Side-chain changes in a minibinder against an Actinomycetes SET domain-containing protein

A phenylalanine on one of the target's strands offers an aromatic surface, set among aliphatic side chains, aspartates and arginines. The target is a SET domain-containing protein from Actinomycetes, possibly a single domain of it, and the binder has 90 residues.

Target sequence: MPRNDLMDTATLPSGEKGYVARQDVPAGAVVGSWEESAVDSEPTKFTIQVGRDRHVDADAVRYLNHSCVPSTFVDASTGSVVALRPLAAGDALTFFYPSTEWEMTTPFDCACGHAGCLGKITGAEALSADVLRRYAVNDHIRALVADRDAVALG

Starting binder: GKKKYRKVTISVTAPVKDKDGKEAVRNATVPFYAPDDEELDENRLAHISVYIIVLLQRGAAAGSEEAFIDSVREYLDWIGFKLDDNVTIQ

Predicted complex (target, then binder):
């Protein structure tokens, strides 16, 4: 049973579809989730990477937009979308796409407007460990970074 | 060799569901060492704190304090910090 109890779909000021908080929530609240039984999918712009070679298409993440200063963390291991700070009803629900995506199917130029915006978003593979260490990232991303960096050392 | 570290302590309190689906509230106090030259502004500390909450919830669902502590150590090692031995969970 999909669990998007604290998310609403909205048209954002940019014209994009996105999720917003349905109500005020505290930091650490699970605002959406998906079942472990979610069907594996080929990568598309709507899928989320949940392992080294595994992607799923889940409603709870389908319209989560990217931010370089995200409002949520997506925990791929438990299928949970977790608020990173207190959020008010109507606040955009965003996550840092490289925290799950190693190489994205559909790279894009970020328009989040925050200081320190990374600009082009292509996935974690293009980012240094120093940049990635500033974010919470999923286990498969840490493992892939370790593999990449271990090869570079020989 | 002249890297210096300072001790930082983060305490988090969060609702959890245990391995049997029962709801509870857990507190964890996580002391660690961060390099002196590392800036830990309010936003960075908030992100670290929420990720520790994620790990606390994961450990509760697994029924394992050891899993929580191991995951916290792995995360802190990832960001260049060092977990202190004195993690407490209530």
């Amino acid at each position: 049973m999909p669990r998007n109890d604290l998310m609403d779909t909205a048209t954002l000021p940019s014209g994009e579809k996105g999720y917003v908080a349905r109500q005020d929530v505290p930091a650490g609240a699970v605002v959406g989730s998906w079942e472990e039984s979610a069907v594996d999918s080929e990568p598309t712009k709507f899928t989320i990477q949940v392992g080294r070679d595994r992607h799923v298409d889940a409603d709870a993440v389908r319209y989560l937009n990217h931010s370089c200063v995200p409002s949520t963390f997506v925990d791929a291991s438990t299928g949970s979308v977790v608020a990173l700070r207190p959020l008010a009803a109507g606040d955009a629900l965003t996550f840092f796409y490289p925290s799950t995506e190693w190489e994205m199917t559909t790279p894009f130029d970020c328009a989040c407007g925050h200081a320190g915006c990374l600009g082009k978003i292509t996935g974690a593979e293009a980012l240094s460990a120093d940049v990635l260490r500033r974010y919470a990232v999923n286990d498969h991303i840490r493992a892939l970074v370790a593999d990449r960096d271990a090869v570079a050392l020989g | 060799g002249k890297k210096k570290y300072r001790k930082v302590t983060i305490s988090v309190t969060a609702p959890v569901k245990d391995k049997d689906g029962k709801e509870a509230v857990r507190n964890a106090t996580v002391p660690f060492y961060a390099p002196d030259d590392e800036e830990l502004d309010e936003n960075r500390l908030a992100h670290i704190s929420v990720y520790i909450i994620v790990l606390l919830q994961r450990g509760a669902a697994a029924g394992s304090e050891e899993a929580f502590i191991d995951s916290v150590r792995e995360y802190l090692d990832w960001i260049g910090f060092k977990l202190d031995d004195n993690v407490t969970i209530q």

At the start, the binder's first helix lays Y51 and V54 against that phenylalanine, target F73, while its second helix meets a target helix through W78 and I79. Every structure and effect here is a computed prediction, with nothing measured in a lab. Each candidate is built from and compared with the incumbent, the best design so far.

1. V12→L leaves predicted affinity about the same. Neither side chain makes a lasting target contact from this spot on the binder's first strand, and valine stays.

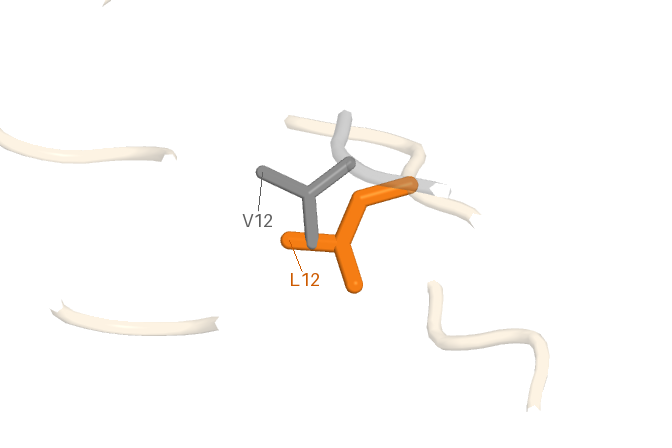
V12→L, with the old side chain gray and the new one orange; target residues, blue in the close-ups, are too distant to appear here. These views use one predicted model apiece and draw its polar contacts as dashes; only those that persist from model to model count as bonds in the text.

2. R44→G/V50→S/I53→L, all in the first helix, comes out behind in the prediction. Glycine gives up a hydrogen bond to the backbone of target R133. Serine still touches target L84 and bonds to its backbone, leucine settles against target A27 and G28, and binder Q57 gains a bond to the G28 backbone. The new contacts evidently do not compensate, though no single change can be blamed.

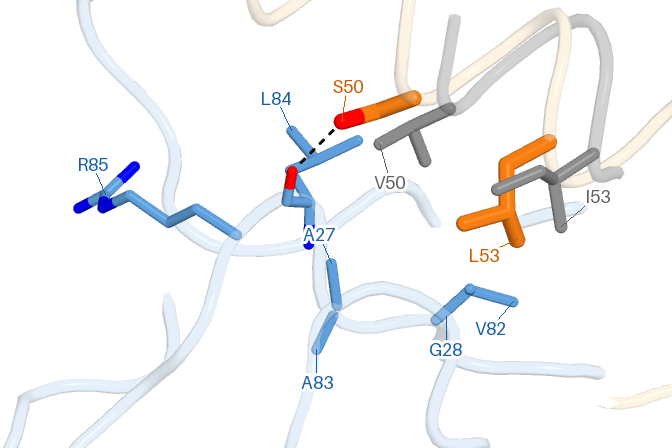
V50→S and I53→L near target A27, G28 and L84.

3. Y51→W is predicted to bind more weakly. Tryptophan keeps the packing against target F73 and A136 but loses tyrosine's hydrogen bond to target R142, and binder V54 parts from target D75. The larger ring may fit this space less well.

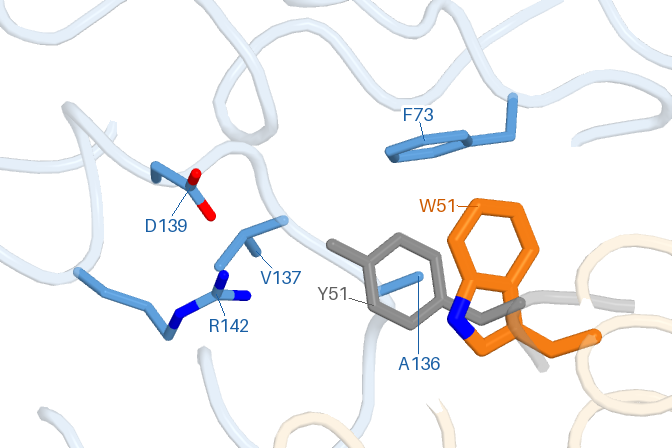
Y51→W among target F73, A136 and R142.

4. V25→I/D77→S draws level with the incumbent and is not kept. These positions, on the binder's second strand and second helix, have no persistent contact with the target before or after.

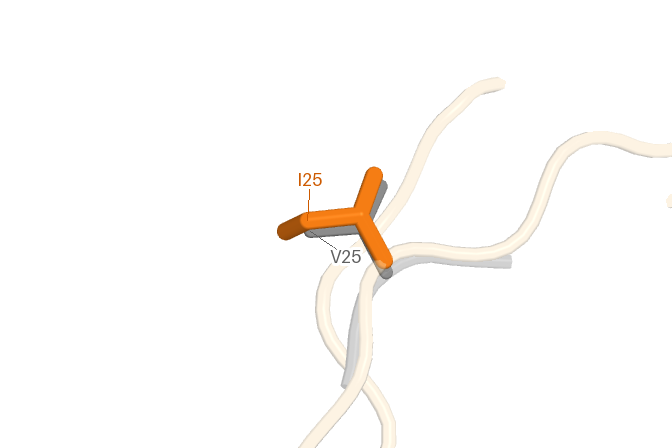
V25→I, with no target residue near enough to draw.

5. With Y51→E/R58→Y, predicted affinity is lower. Glutamate forms a salt bridge with target R142 and bonds to the backbone of target V137, but no longer covers F73. Farther along the first helix, tyrosine replaces none of arginine's links to target D75, D139 and S77. Either loss could contribute.

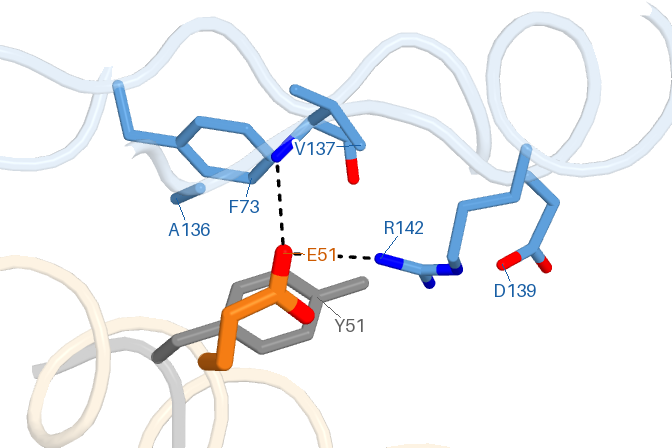
Y51→E beside target F73, V137 and R142.

6. A28→V makes no appreciable difference to the prediction. This second-strand position of the binder holds no steady contact either way, so alanine remains.

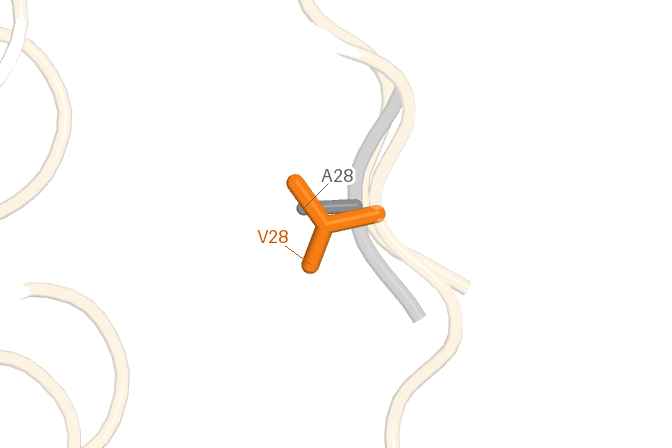
A28→V, with the old binder laid onto the new pose and no target residue in range.

7. V50→L/Y51→W is predicted to bind worse. The incumbent's valine touches target L84 and its tyrosine meets target F73, A136 and R142, but this candidate's placement is too uncertain for its contacts to be read. The result agrees with that of Y51→W alone and says little about leucine.

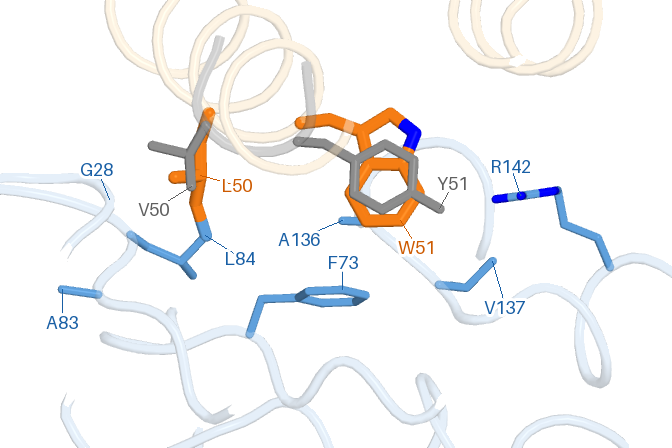
V50→L and Y51→W with target F73, L84, A136 and R142.

8. Q57→R is predicted to bind far more tightly and becomes the incumbent. Glutamine at this first-helix position only grazes target G28, whereas arginine hydrogen-bonds to its backbone. Binder V50 also gains packing against target A27 and G28. The longer side chain probably brings a donor within reach of a backbone carbonyl, helping to seat the helix against this loop.

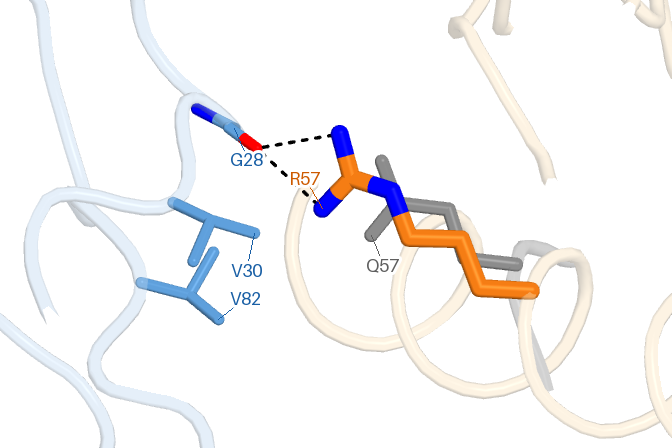
Q57→R near target G28, V30 and V82.

9. V50→Y comes out far behind in the prediction. The ring keeps target A27 and L84 and reaches R85, but loses G28, and binder H47 comes off L84. Binder R57 adds contact with target V30, while binder E74 ends up near the like charge of target D139. The bulky ring plausibly shifts how the binder sits.

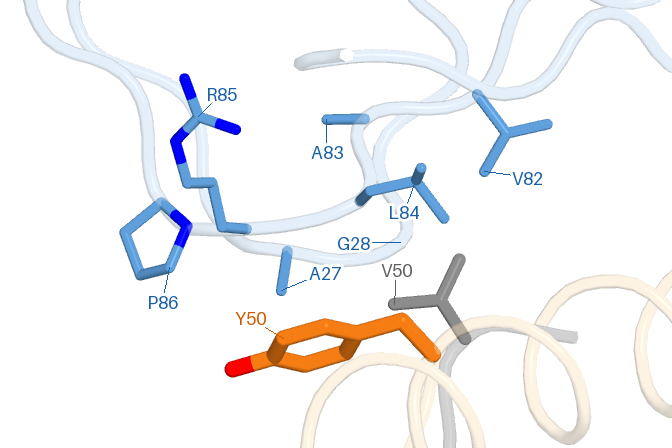
V50→Y against target A27, G28, L84 and R85.

10. Predicted affinity is higher for R44→E/H47→I, and both changes carry forward. Glutamate loses the hydrogen bond to the backbone of target R133, and isoleucine trades packing against target L84 for a faint touch on target A136. These contacts do not explain the gain.

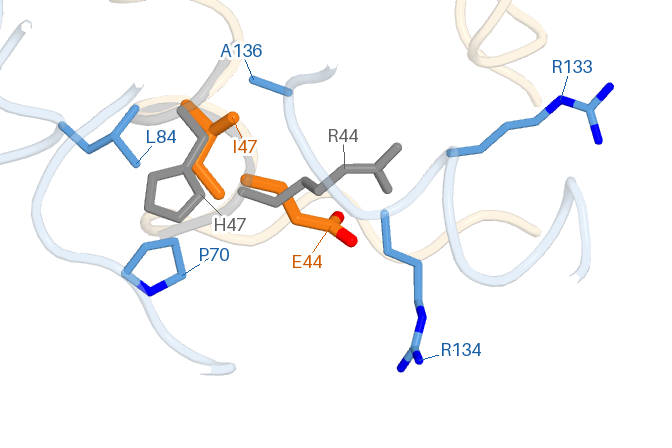
R44→E and H47→I near target L84, R133, R134 and A136.

11. E44→F/I47→H/E74→D comes out ahead in the prediction and takes over as incumbent. Phenylalanine lies against target R134, where glutamate had no partner. The restored histidine nestles among target P70, L84 and Y135 and bonds to the A136 backbone, while D74, on the binder's second helix, just brushes target R142. In a binder loop, E38 gains salt bridges with target R133 and R134, and the E39 backbone bonds to R134. Together these gains seem to outweigh binder Y51's lost hydrogen bonds to target V137 and R142, though the credit cannot be divided.

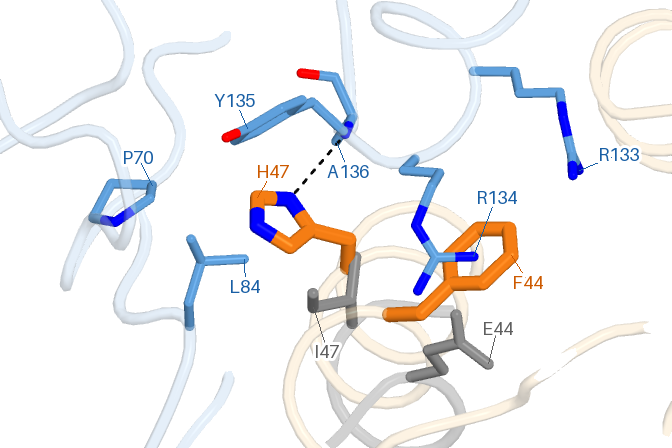
E44→F and I47→H with target P70, L84, R134, Y135 and A136.

12. E39→D/F44→Y/I79→V is predicted to bind about as well, so the incumbent stands. Tyrosine adds hydrogen bonds and packing with target R133, while valine loses packing there, and the two may cancel. Binder positions 39 and 79 keep their backbone hydrogen bonds.

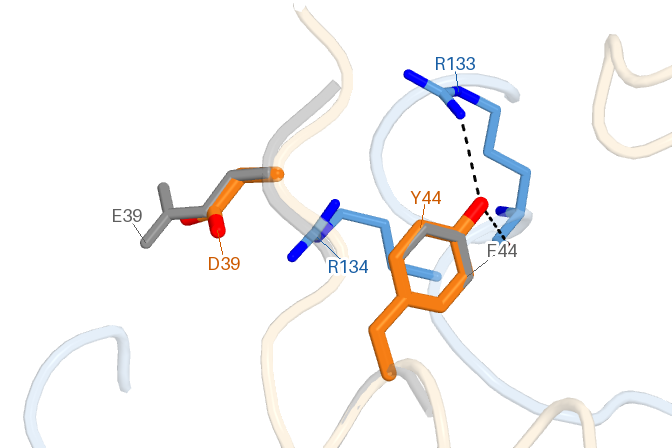
E39→D and F44→Y beside target R133 and R134.

13. E39→H ties with the incumbent and is set aside. This loop residue bonds to target R134 through its own backbone, which likely explains why glutamate, aspartate and histidine all serve.

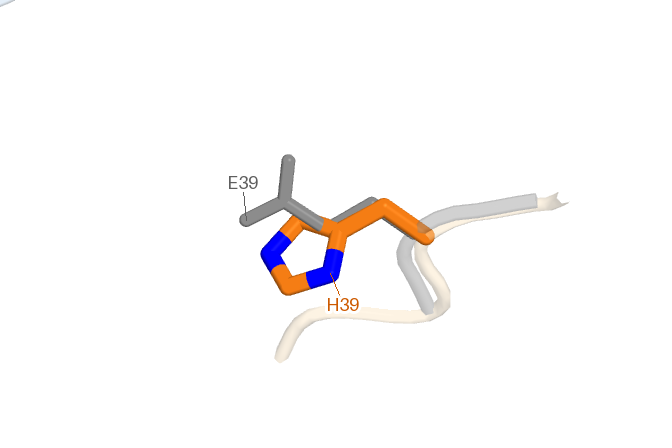
E39→H, with no target residue close enough to show.

14. V50→I/R58→I leaves the prediction about where it was and is not adopted. I50 adds target A27 to valine's contacts with V82 and L84. I58 rests on target T78, giving up the salt bridges to D75 and D139 and the bond to S77, while binder Y51 regains its bond to target R142. Either gains offset losses or those links contribute little.

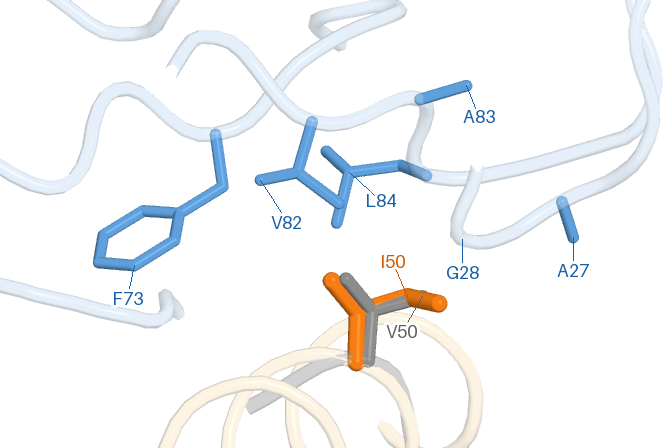
V50→I among target A27, V82 and L84.

15. For V54→K, predicted affinity is essentially unchanged, and valine stays. Lysine preserves packing against target F73 and D75, and takes over binder R58's salt bridge to D75 and hydrogen bond to target S77. Nearby, binder V50 replaces Y51 against F73. Contacts appear mostly to change hands.

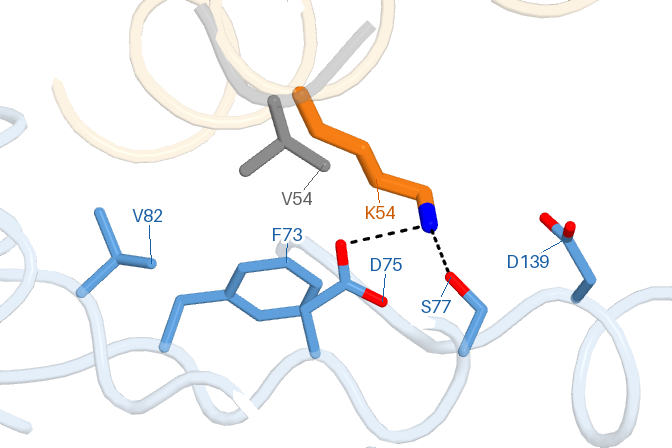
V54→K near target F73, D75 and S77.

16. R58→V finishes even with the incumbent, which is retained. Valine only skims target S77 and T78, abandoning arginine's salt bridges, while binder H47 adds packing against target A136. The bridges seem to be worth little in this design, perhaps because pairing charges costs them favorable contact with water.

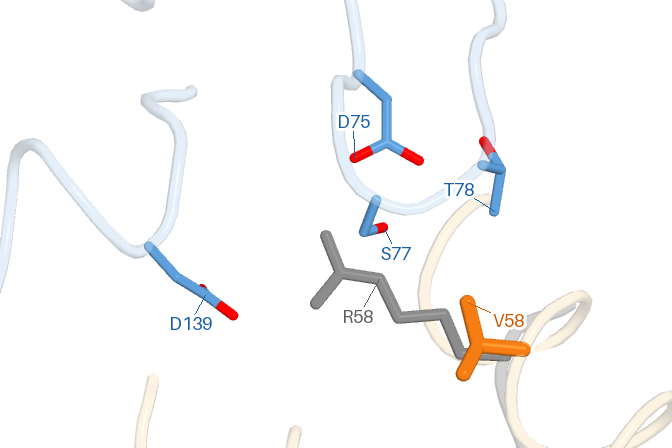
R58→V with target D75, S77, T78 and D139.

17. V54→Y is predicted to bind far more weakly. Tyrosine hydrogen-bonds to target D75 and T78 and touches V82, but leaves F73. Farther away, binder H47 loses target P70 and Y135, and binder E39 loses target R134. A rigid ring may displace the helix where a flexible lysine can bend to fit.

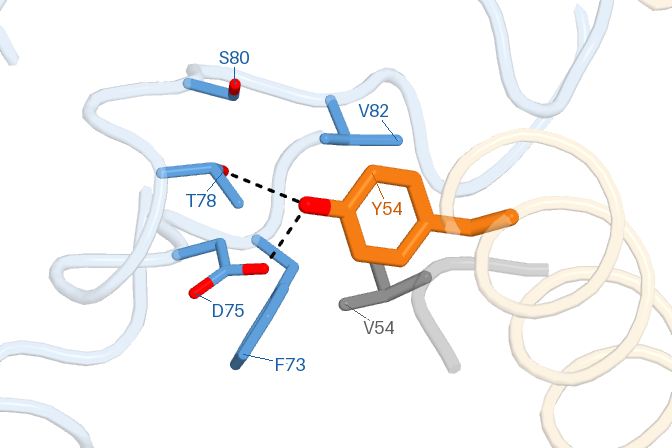
V54→Y among target F73, D75, T78 and V82.

18. Predicted affinity is much lower for N43→W/V50→L/R58→N, all in the first helix. Tryptophan exchanges a glancing contact with target V69 for packing against R134 and Y135, leucine adds target F73, and asparagine reduces arginine's network to hydrogen bonding with target D75. Binder E38 loses its bridge to R134, and binder H47 loses target P70. Crowding at 43 or 50 is possible, but neither change is tested alone.

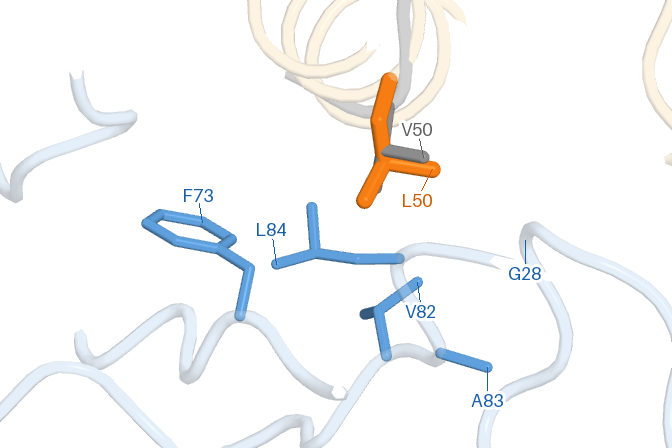
V50→L beside target F73, V82 and L84.

The best design overall is candidate 11, which differs from the start by R44→F/Q57→R/E74→D and is predicted to bind far better, with a confidently modelled interface.

Final binder: GKKKYRKVTISVTAPVKDKDGKEAVRNATVPFYAPDDEELDENFLAHISVYIIVLLRRGAAAGSEEAFIDSVRDYLDWIGFKLDDNVTIQ

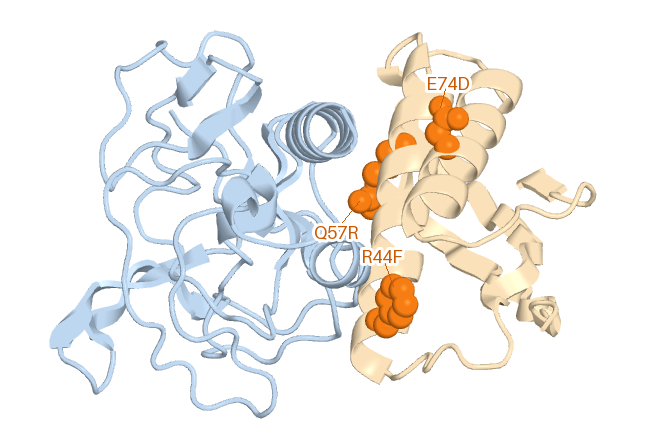
The whole final complex, with the target pale blue, the binder pale orange and side chains that differ from the start as orange spheres.

The predictions favor a binder whose first helix carries most of the interface. The clearest preference is arginine at 57, reaching the backbone of target G28. Tyrosine suits 51, over target F73 and A136, and compact valines suit 50 and 54, although lysine is tolerated at 54 and, in combination, isoleucine at 50. Phenylalanine at 44 against target R134 and histidine at 47 among target P70, L84 and Y135 are favored as part of a group. Binder E38, D41, W78 and I79 add acidic and nonpolar contacts around target R133, R134 and R142, though none is tested alone.

Binder position 39, the strand positions tried and, despite its salt bridges, position 58 allow some latitude. The predictions argue against tryptophan at 51 and strongly against tyrosine at 50 or 54, where a new contact comes at the expense of packing along the helix.